# Mutating a minibinder against a dioxygenase ferredoxin

The target was the ferredoxin component of the naphthalene 1,2-dioxygenase/salicylate 5-hydroxylase system from Planctomycetota.

Target sequence: MGEWVEVATVGECPPGTLLEAVVGESIVVVANVDGEFYALDGICAHQGGPLASGDLAGCTLTCPWHGWQYDIRTGRQLLSESICQTVYRARESGGTIQIEIPAPS

Starting minibinder: SEEEEIAEEIKRKMKKFKEKVRRRLGDSRKARRLLLHIVLMFKKLLRFFRINSEDALEEARETLRNISSYLNEMIDEAEEEAEEEDDQ

Binding was never measured; every structure and outcome here is a computational prediction.

## T63L

T63L made predicted binding far weaker than that of the starting design. On binder helix 3, T63 had hydrogen-bonded to target Q47 and rested against target W65. With leucine there, the binder could not be placed reliably, perhaps because the hydroxyl was gone and the larger side chain crowded the site.

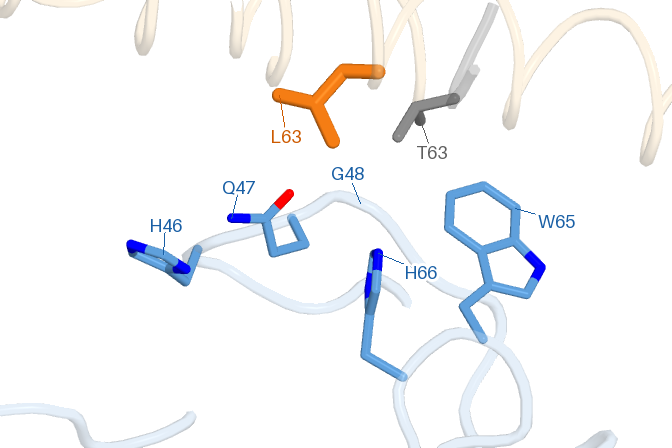
T63L near target Q47, W65 and H66, with the old side chain gray, the new one orange and target residues blue. Here and below, any dashes link polar atoms that lie close in one sampled model; only those that persist from model to model count as bonds in the text.

## M41T+K44R+L45F+Y70P

M41T+K44R+L45F+Y70P badly underperformed the start in silico. On helix 2, M41 had touched target I43, G48 and W65, K44 had formed a salt bridge with target D41, and L45 had met target Q47. Y70 had covered target P50 and W65, and proline may also have distorted its helix. No dependable complex emerged to separate these effects.

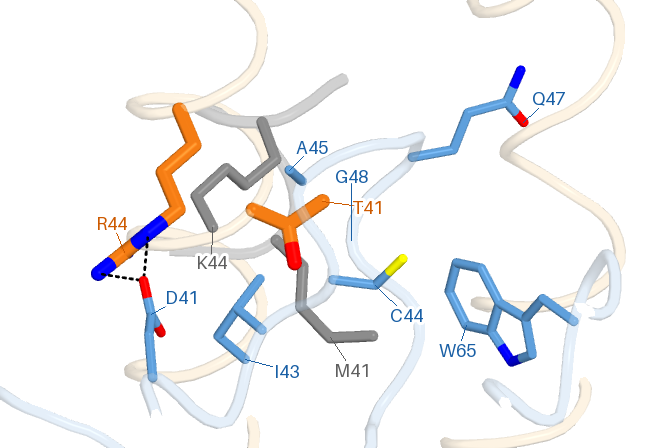
K44R and M41T with target D41, I43, G48 and W65.

## N66K

With N66K, predicted binding was much stronger, and this variant became the running best. Both asparagine and lysine lay against target W65 from helix 3, while binder T63 gained contact with target H66. Lysine's long, positively tipped chain may suit an indole ring better, although the modest contact changes hardly explain so large a gain.

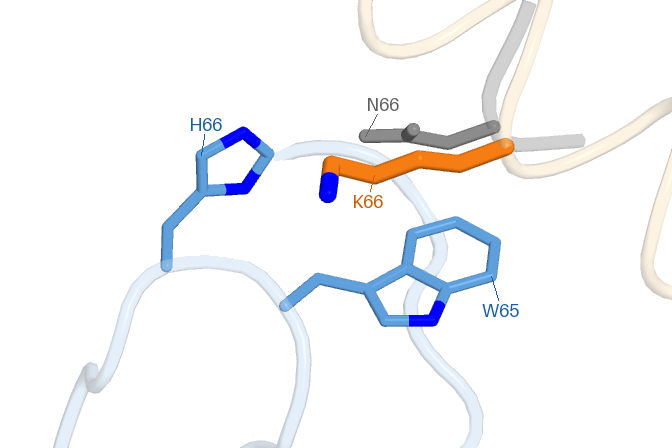
N66K beside target W65 and H66.

## H37R+L40E+M41Q+K44H

Adding H37R+L40E+M41Q+K44H to the running best greatly weakened predicted binding. Along helix 2, H37 had hydrogen-bonded to target E20, K44 had paired with target D41, and L40 and M41 together had covered target I27, I43 and W65. Polar replacements probably suited that greasy surface poorly, but the modelled complex was too uncertain to show it.

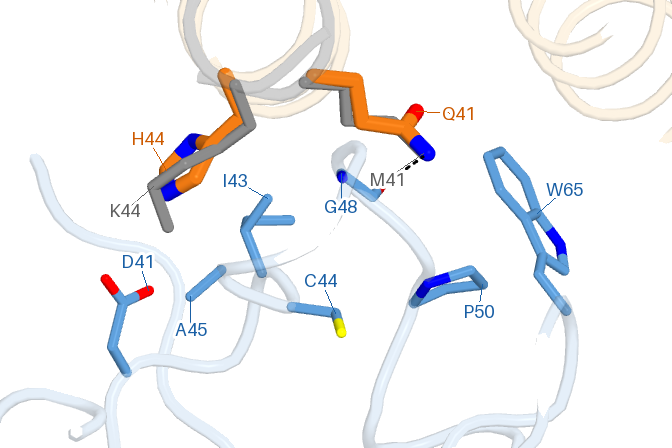
K44H and M41Q near target D41, I43 and W65.

## L36N+E59H+K66Y+Y70M

L36N+E59H+K66Y+Y70M underperformed in silico by a wide margin. L36 had leaned on target E25 and I27, E59 had hydrogen-bonded to target Q47, and K66 and Y70 had both touched target W65. With both contacting helices altered, the binder found no convincing position, and no single mutation could be blamed.

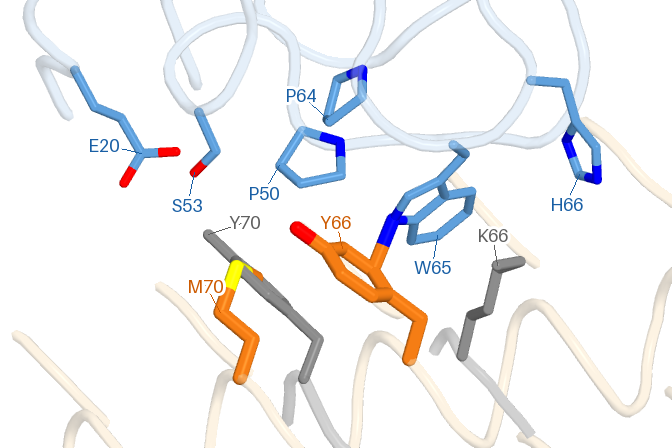
Y70M and K66Y with target P50, W65 and H66.

## L40K+E59D+R65G

L40K+E59D+R65G left predicted binding about the same and was not kept. Of leucine's contacts with target S26, I27 and I43, K40 retained only I43. The shorter D59 merely grazed target Q47, losing its hydrogen bond, and binder R33 lost its bond to the backbone of target E20. Binder position 65 made no lasting contact either way. Why these losses cost so little was unclear.

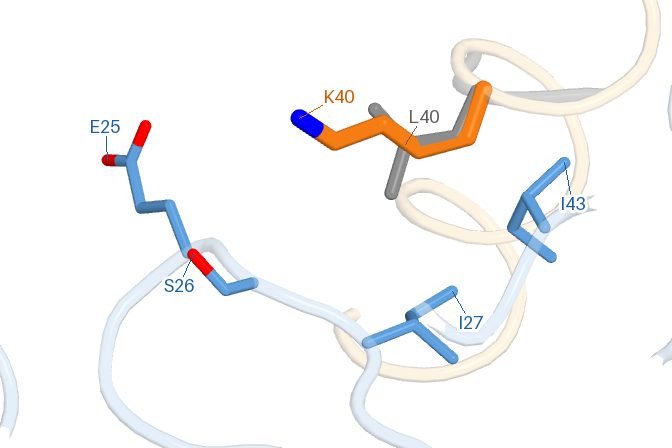
L40K facing target E25, S26, I27 and I43.

## K13L

Predicted binding was weaker with K13L. Neither side chain at this helix 1 position engaged the target steadily, and binder K44 and K66 actually gained contacts with target I43 and H66, respectively. The interface therefore did not explain the decline.

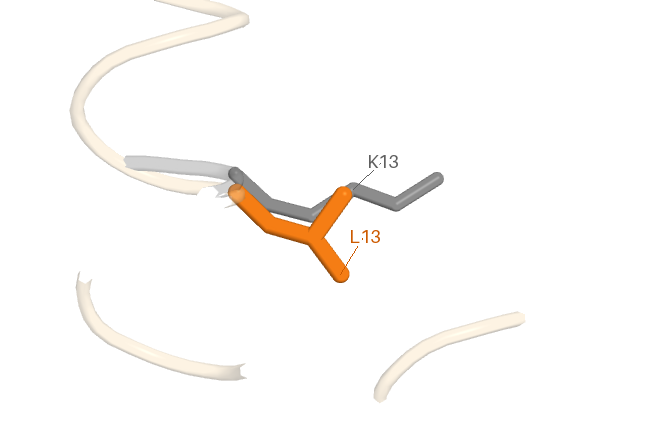
K13L, with no target residue near enough to draw.

## D86A

D86A performed on a par with the running best in silico and was set aside. At the far end of helix 3, neither aspartate nor alanine made persistent target contact, consistent with the charge being dispensable.

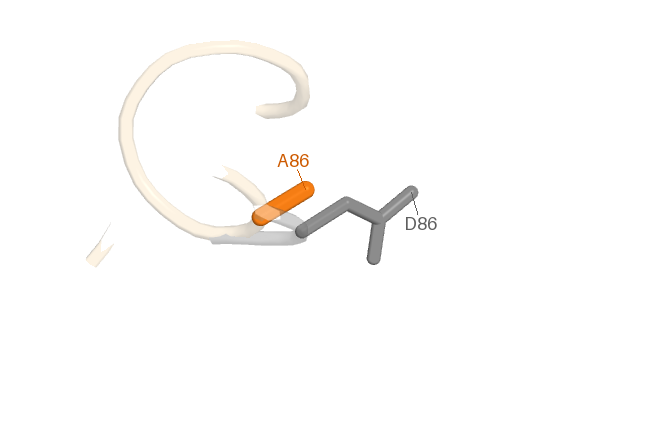
D86A, with no target residue within drawing range.

## L36E

L36E alone made predicted binding far weaker. The helix 2 leucine had sat against target E25 and I27, and the variant gave no trustworthy complex. A carboxylate probably fits badly between an acidic residue and a hydrophobic one, facing repulsion on one side and poor solvation on the other.

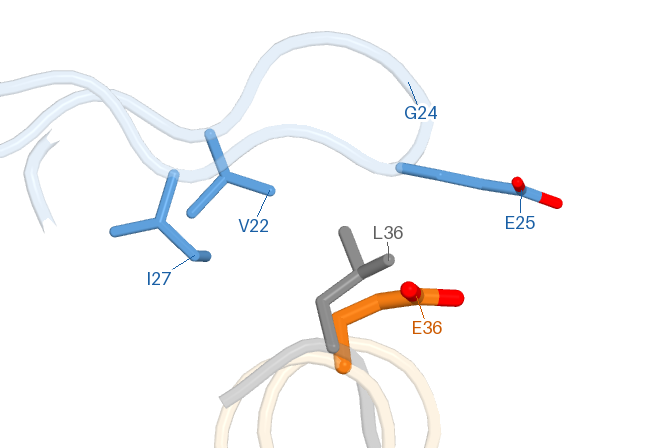
L36E near target V22, G24, E25 and I27.

## R33V+L40R+L64A

R33V+L40R+L64A underperformed the running best in silico. V33 still touched target V22 but gave up arginine's salt bridge and backbone hydrogen bond with target E20. R40 bonded to the backbone of target E25 and kept I27, while leaving S26 and I43. Binder position 64 had no regular target partner, but neighbouring T63 lost its hydrogen bond to target H66. Any of these losses could have contributed.

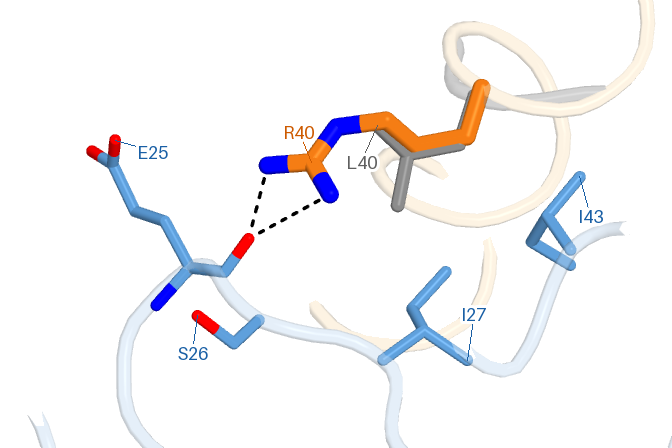
L40R alongside target E25, S26, I27 and I43.

## R33S+E59R+T63N+Y70A

For R33S+E59R+T63N+Y70A, predicted binding was much weaker. The mutations replaced the arginine paired with target E20, both hydrogen-bond partners of target Q47, and the tyrosine covering target P50 and W65. The binder's placement became uncertain, plausibly because so many anchors changed together.

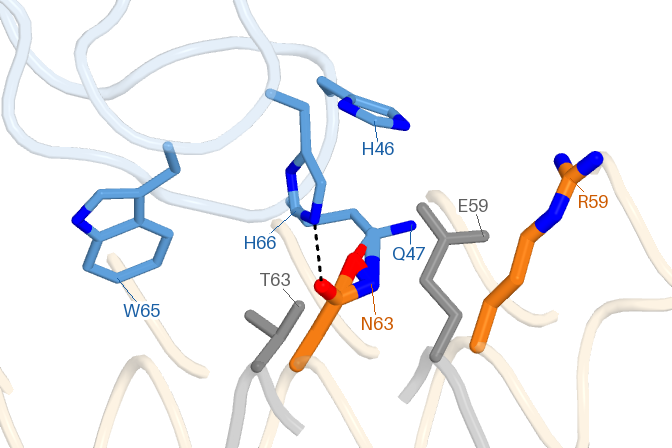
T63N and E59R with target H46, Q47, W65 and H66.

## R32K+T63N+K66V

In silico, R32K+T63N+K66V underperformed heavily. K32 lost arginine's hydrogen bond to the backbone of target G24. N63 still touched target Q47 but lost threonine's hydrogen bonds to Q47 and H66 and its packing with W65 and H66. V66 stayed against target W65, without a charge, and binder M41 gained target P50. The losses centred on position 63, though this variant did not isolate it.

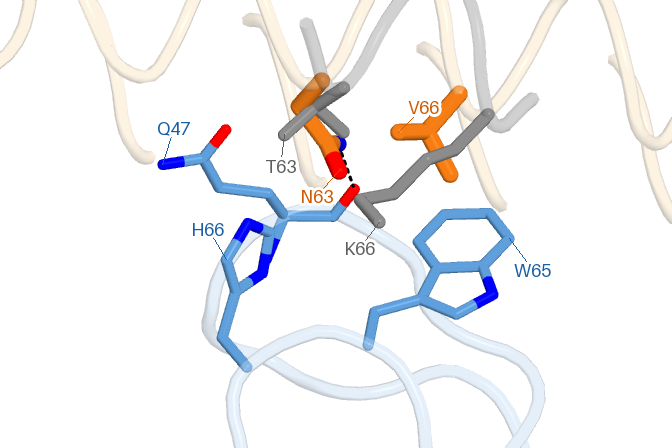
T63N and K66V beside target Q47, W65 and H66.

## T63S

T63S weakened predicted binding. Serine preserved the hydrogen bond and packing with target Q47 but lost target W65 and H66. New contacts from binder K44 to target I43 and binder F48 to target W68 did not compensate. Since serine is threonine without its methyl group, that methyl probably helped seat the residue against the two rings.

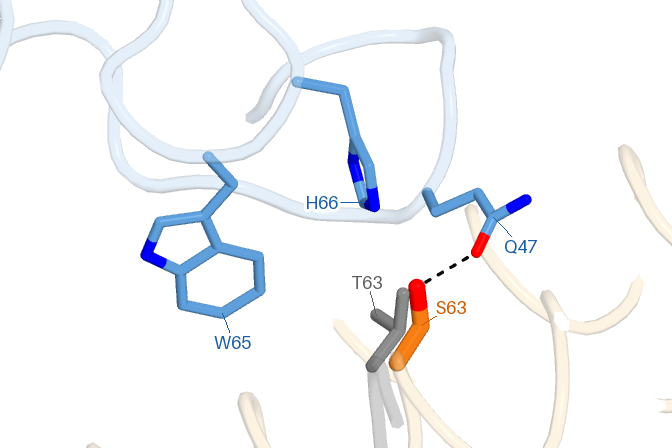
T63S among target Q47, W65 and H66.

## R33S+E59H+I67F

R33S+E59H+I67F produced far weaker predicted binding. S33 lost target E20 and only brushed V22, while H59 let go of target Q47. On helix 3, F67 extended isoleucine's contact with target W65 to Q47 and G48. The lost polar interactions may have outweighed this extra packing, or the ring itself may have been too bulky.

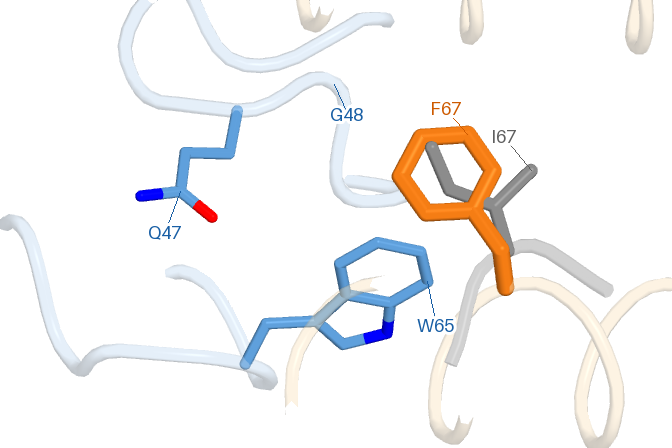
I67F against target Q47, G48 and W65.

## A56V+A60V+E83A

A56V+A60V+E83A outperformed the running best in silico and replaced it. All three lay on helix 3, where positions 56 and 83 had no sustained target contact and position 60 only skimmed target Q47, before and after. Binder E59 gained a hydrogen bond to target H46. The nearby valines might have adjusted how the helix sat, but no mutation could be credited individually.

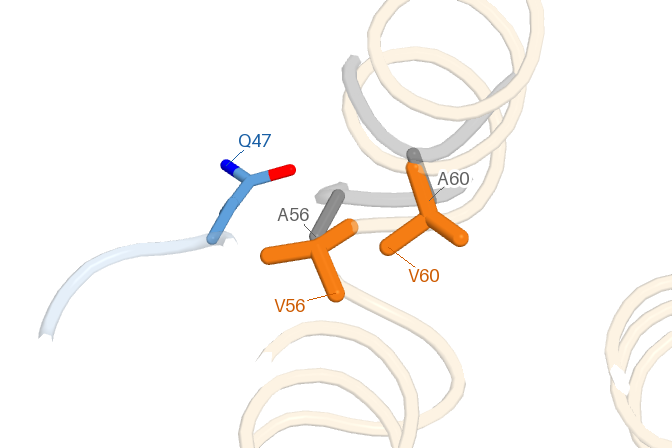
A60V and A56V with target Q47.

## L40K+F49L+R65G+D86A

With L40K+F49L+R65G+D86A, predicted binding grew stronger, and all four mutations were carried forward. K40 kept target I43 and traded packing with S26 and I27 for a hydrogen bond to the E25 backbone. The other three positions never engaged the target consistently.

Binder M41 gained target P50, and K44 gained packing with target I43 and A45 but lost its salt bridge to D41 and its bond to the I43 backbone. Binder R33 also lost its bond to the backbone of target E20. These mixed changes did not clearly explain the gain. L40K, R65G and D86A had all appeared in neutral variants, so F49L or the changed context may have mattered.

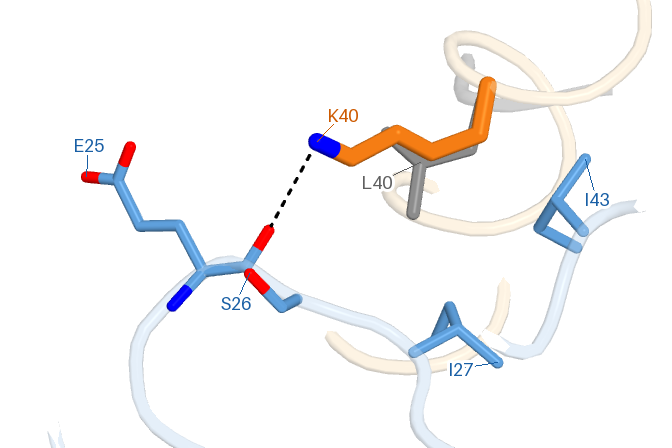
L40K next to target E25, S26, I27 and I43.

## I67Q

I67Q underperformed the new running best in silico. Glutamine still touched target W65, but binder K44 lost contact with target Q47. A polar amide was probably a poorer partner for the indole than isoleucine's hydrocarbon surface.

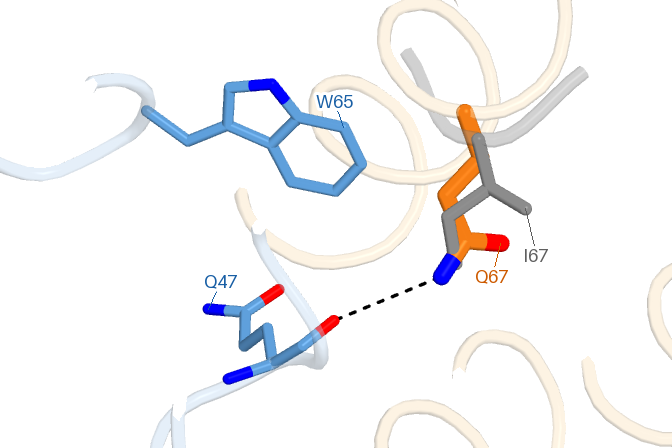
I67Q near target Q47 and W65.

## The final design and what this target wants

The best design overall carried L40K+F49L+A56V+A60V+R65G+N66K+E83A+D86A. It had a confidently modelled interface and far outperformed the start in silico.

Final sequence: SEEEEIAEEIKRKMKKFKEKVRRRLGDSRKARRLLLHIVKMFKKLLRFLRINSEDVLEEVRETLGKISSYLNEMIDEAEEEAAEEADQ

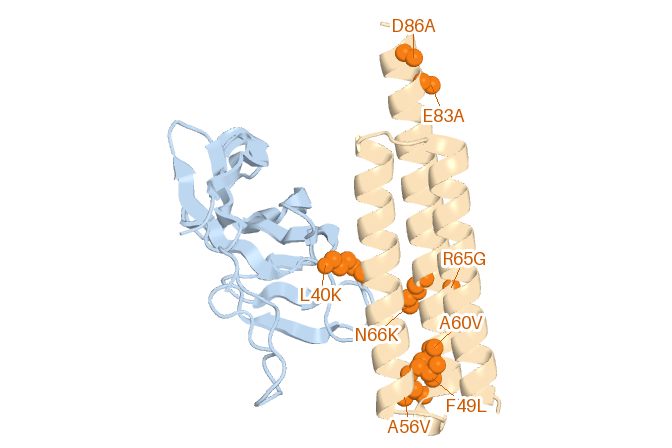
The final complex, with the target pale blue, the binder pale orange and side chains differing from the start as orange spheres.

The predictions favor a binder whose helix 3 fits closely around target Q47, W65 and H66. Single mutations support threonine at binder position 63, supplying both hydroxyl and methyl, lysine over asparagine at 66, and hydrophobic isoleucine at 67. On helix 2, they support leucine at 36, against target E25 and I27.

Less directly, they favor retaining binder R33 and H37 for polar interactions with target E20, E59 for hydrogen bonding to target Q47, and M41 and Y70 for covering target P50 and W65. These residues changed only in combinations. Binder position 40 accepts lysine, and the salt bridge to target D41 appears dispensable.

The predictions disfavor an acid at binder position 36, leucine or serine at 63, glutamine at 67, and replacing several anchors at once. Positions outside the interface also deserve care, since K13L weakened predicted binding without any lasting target contact.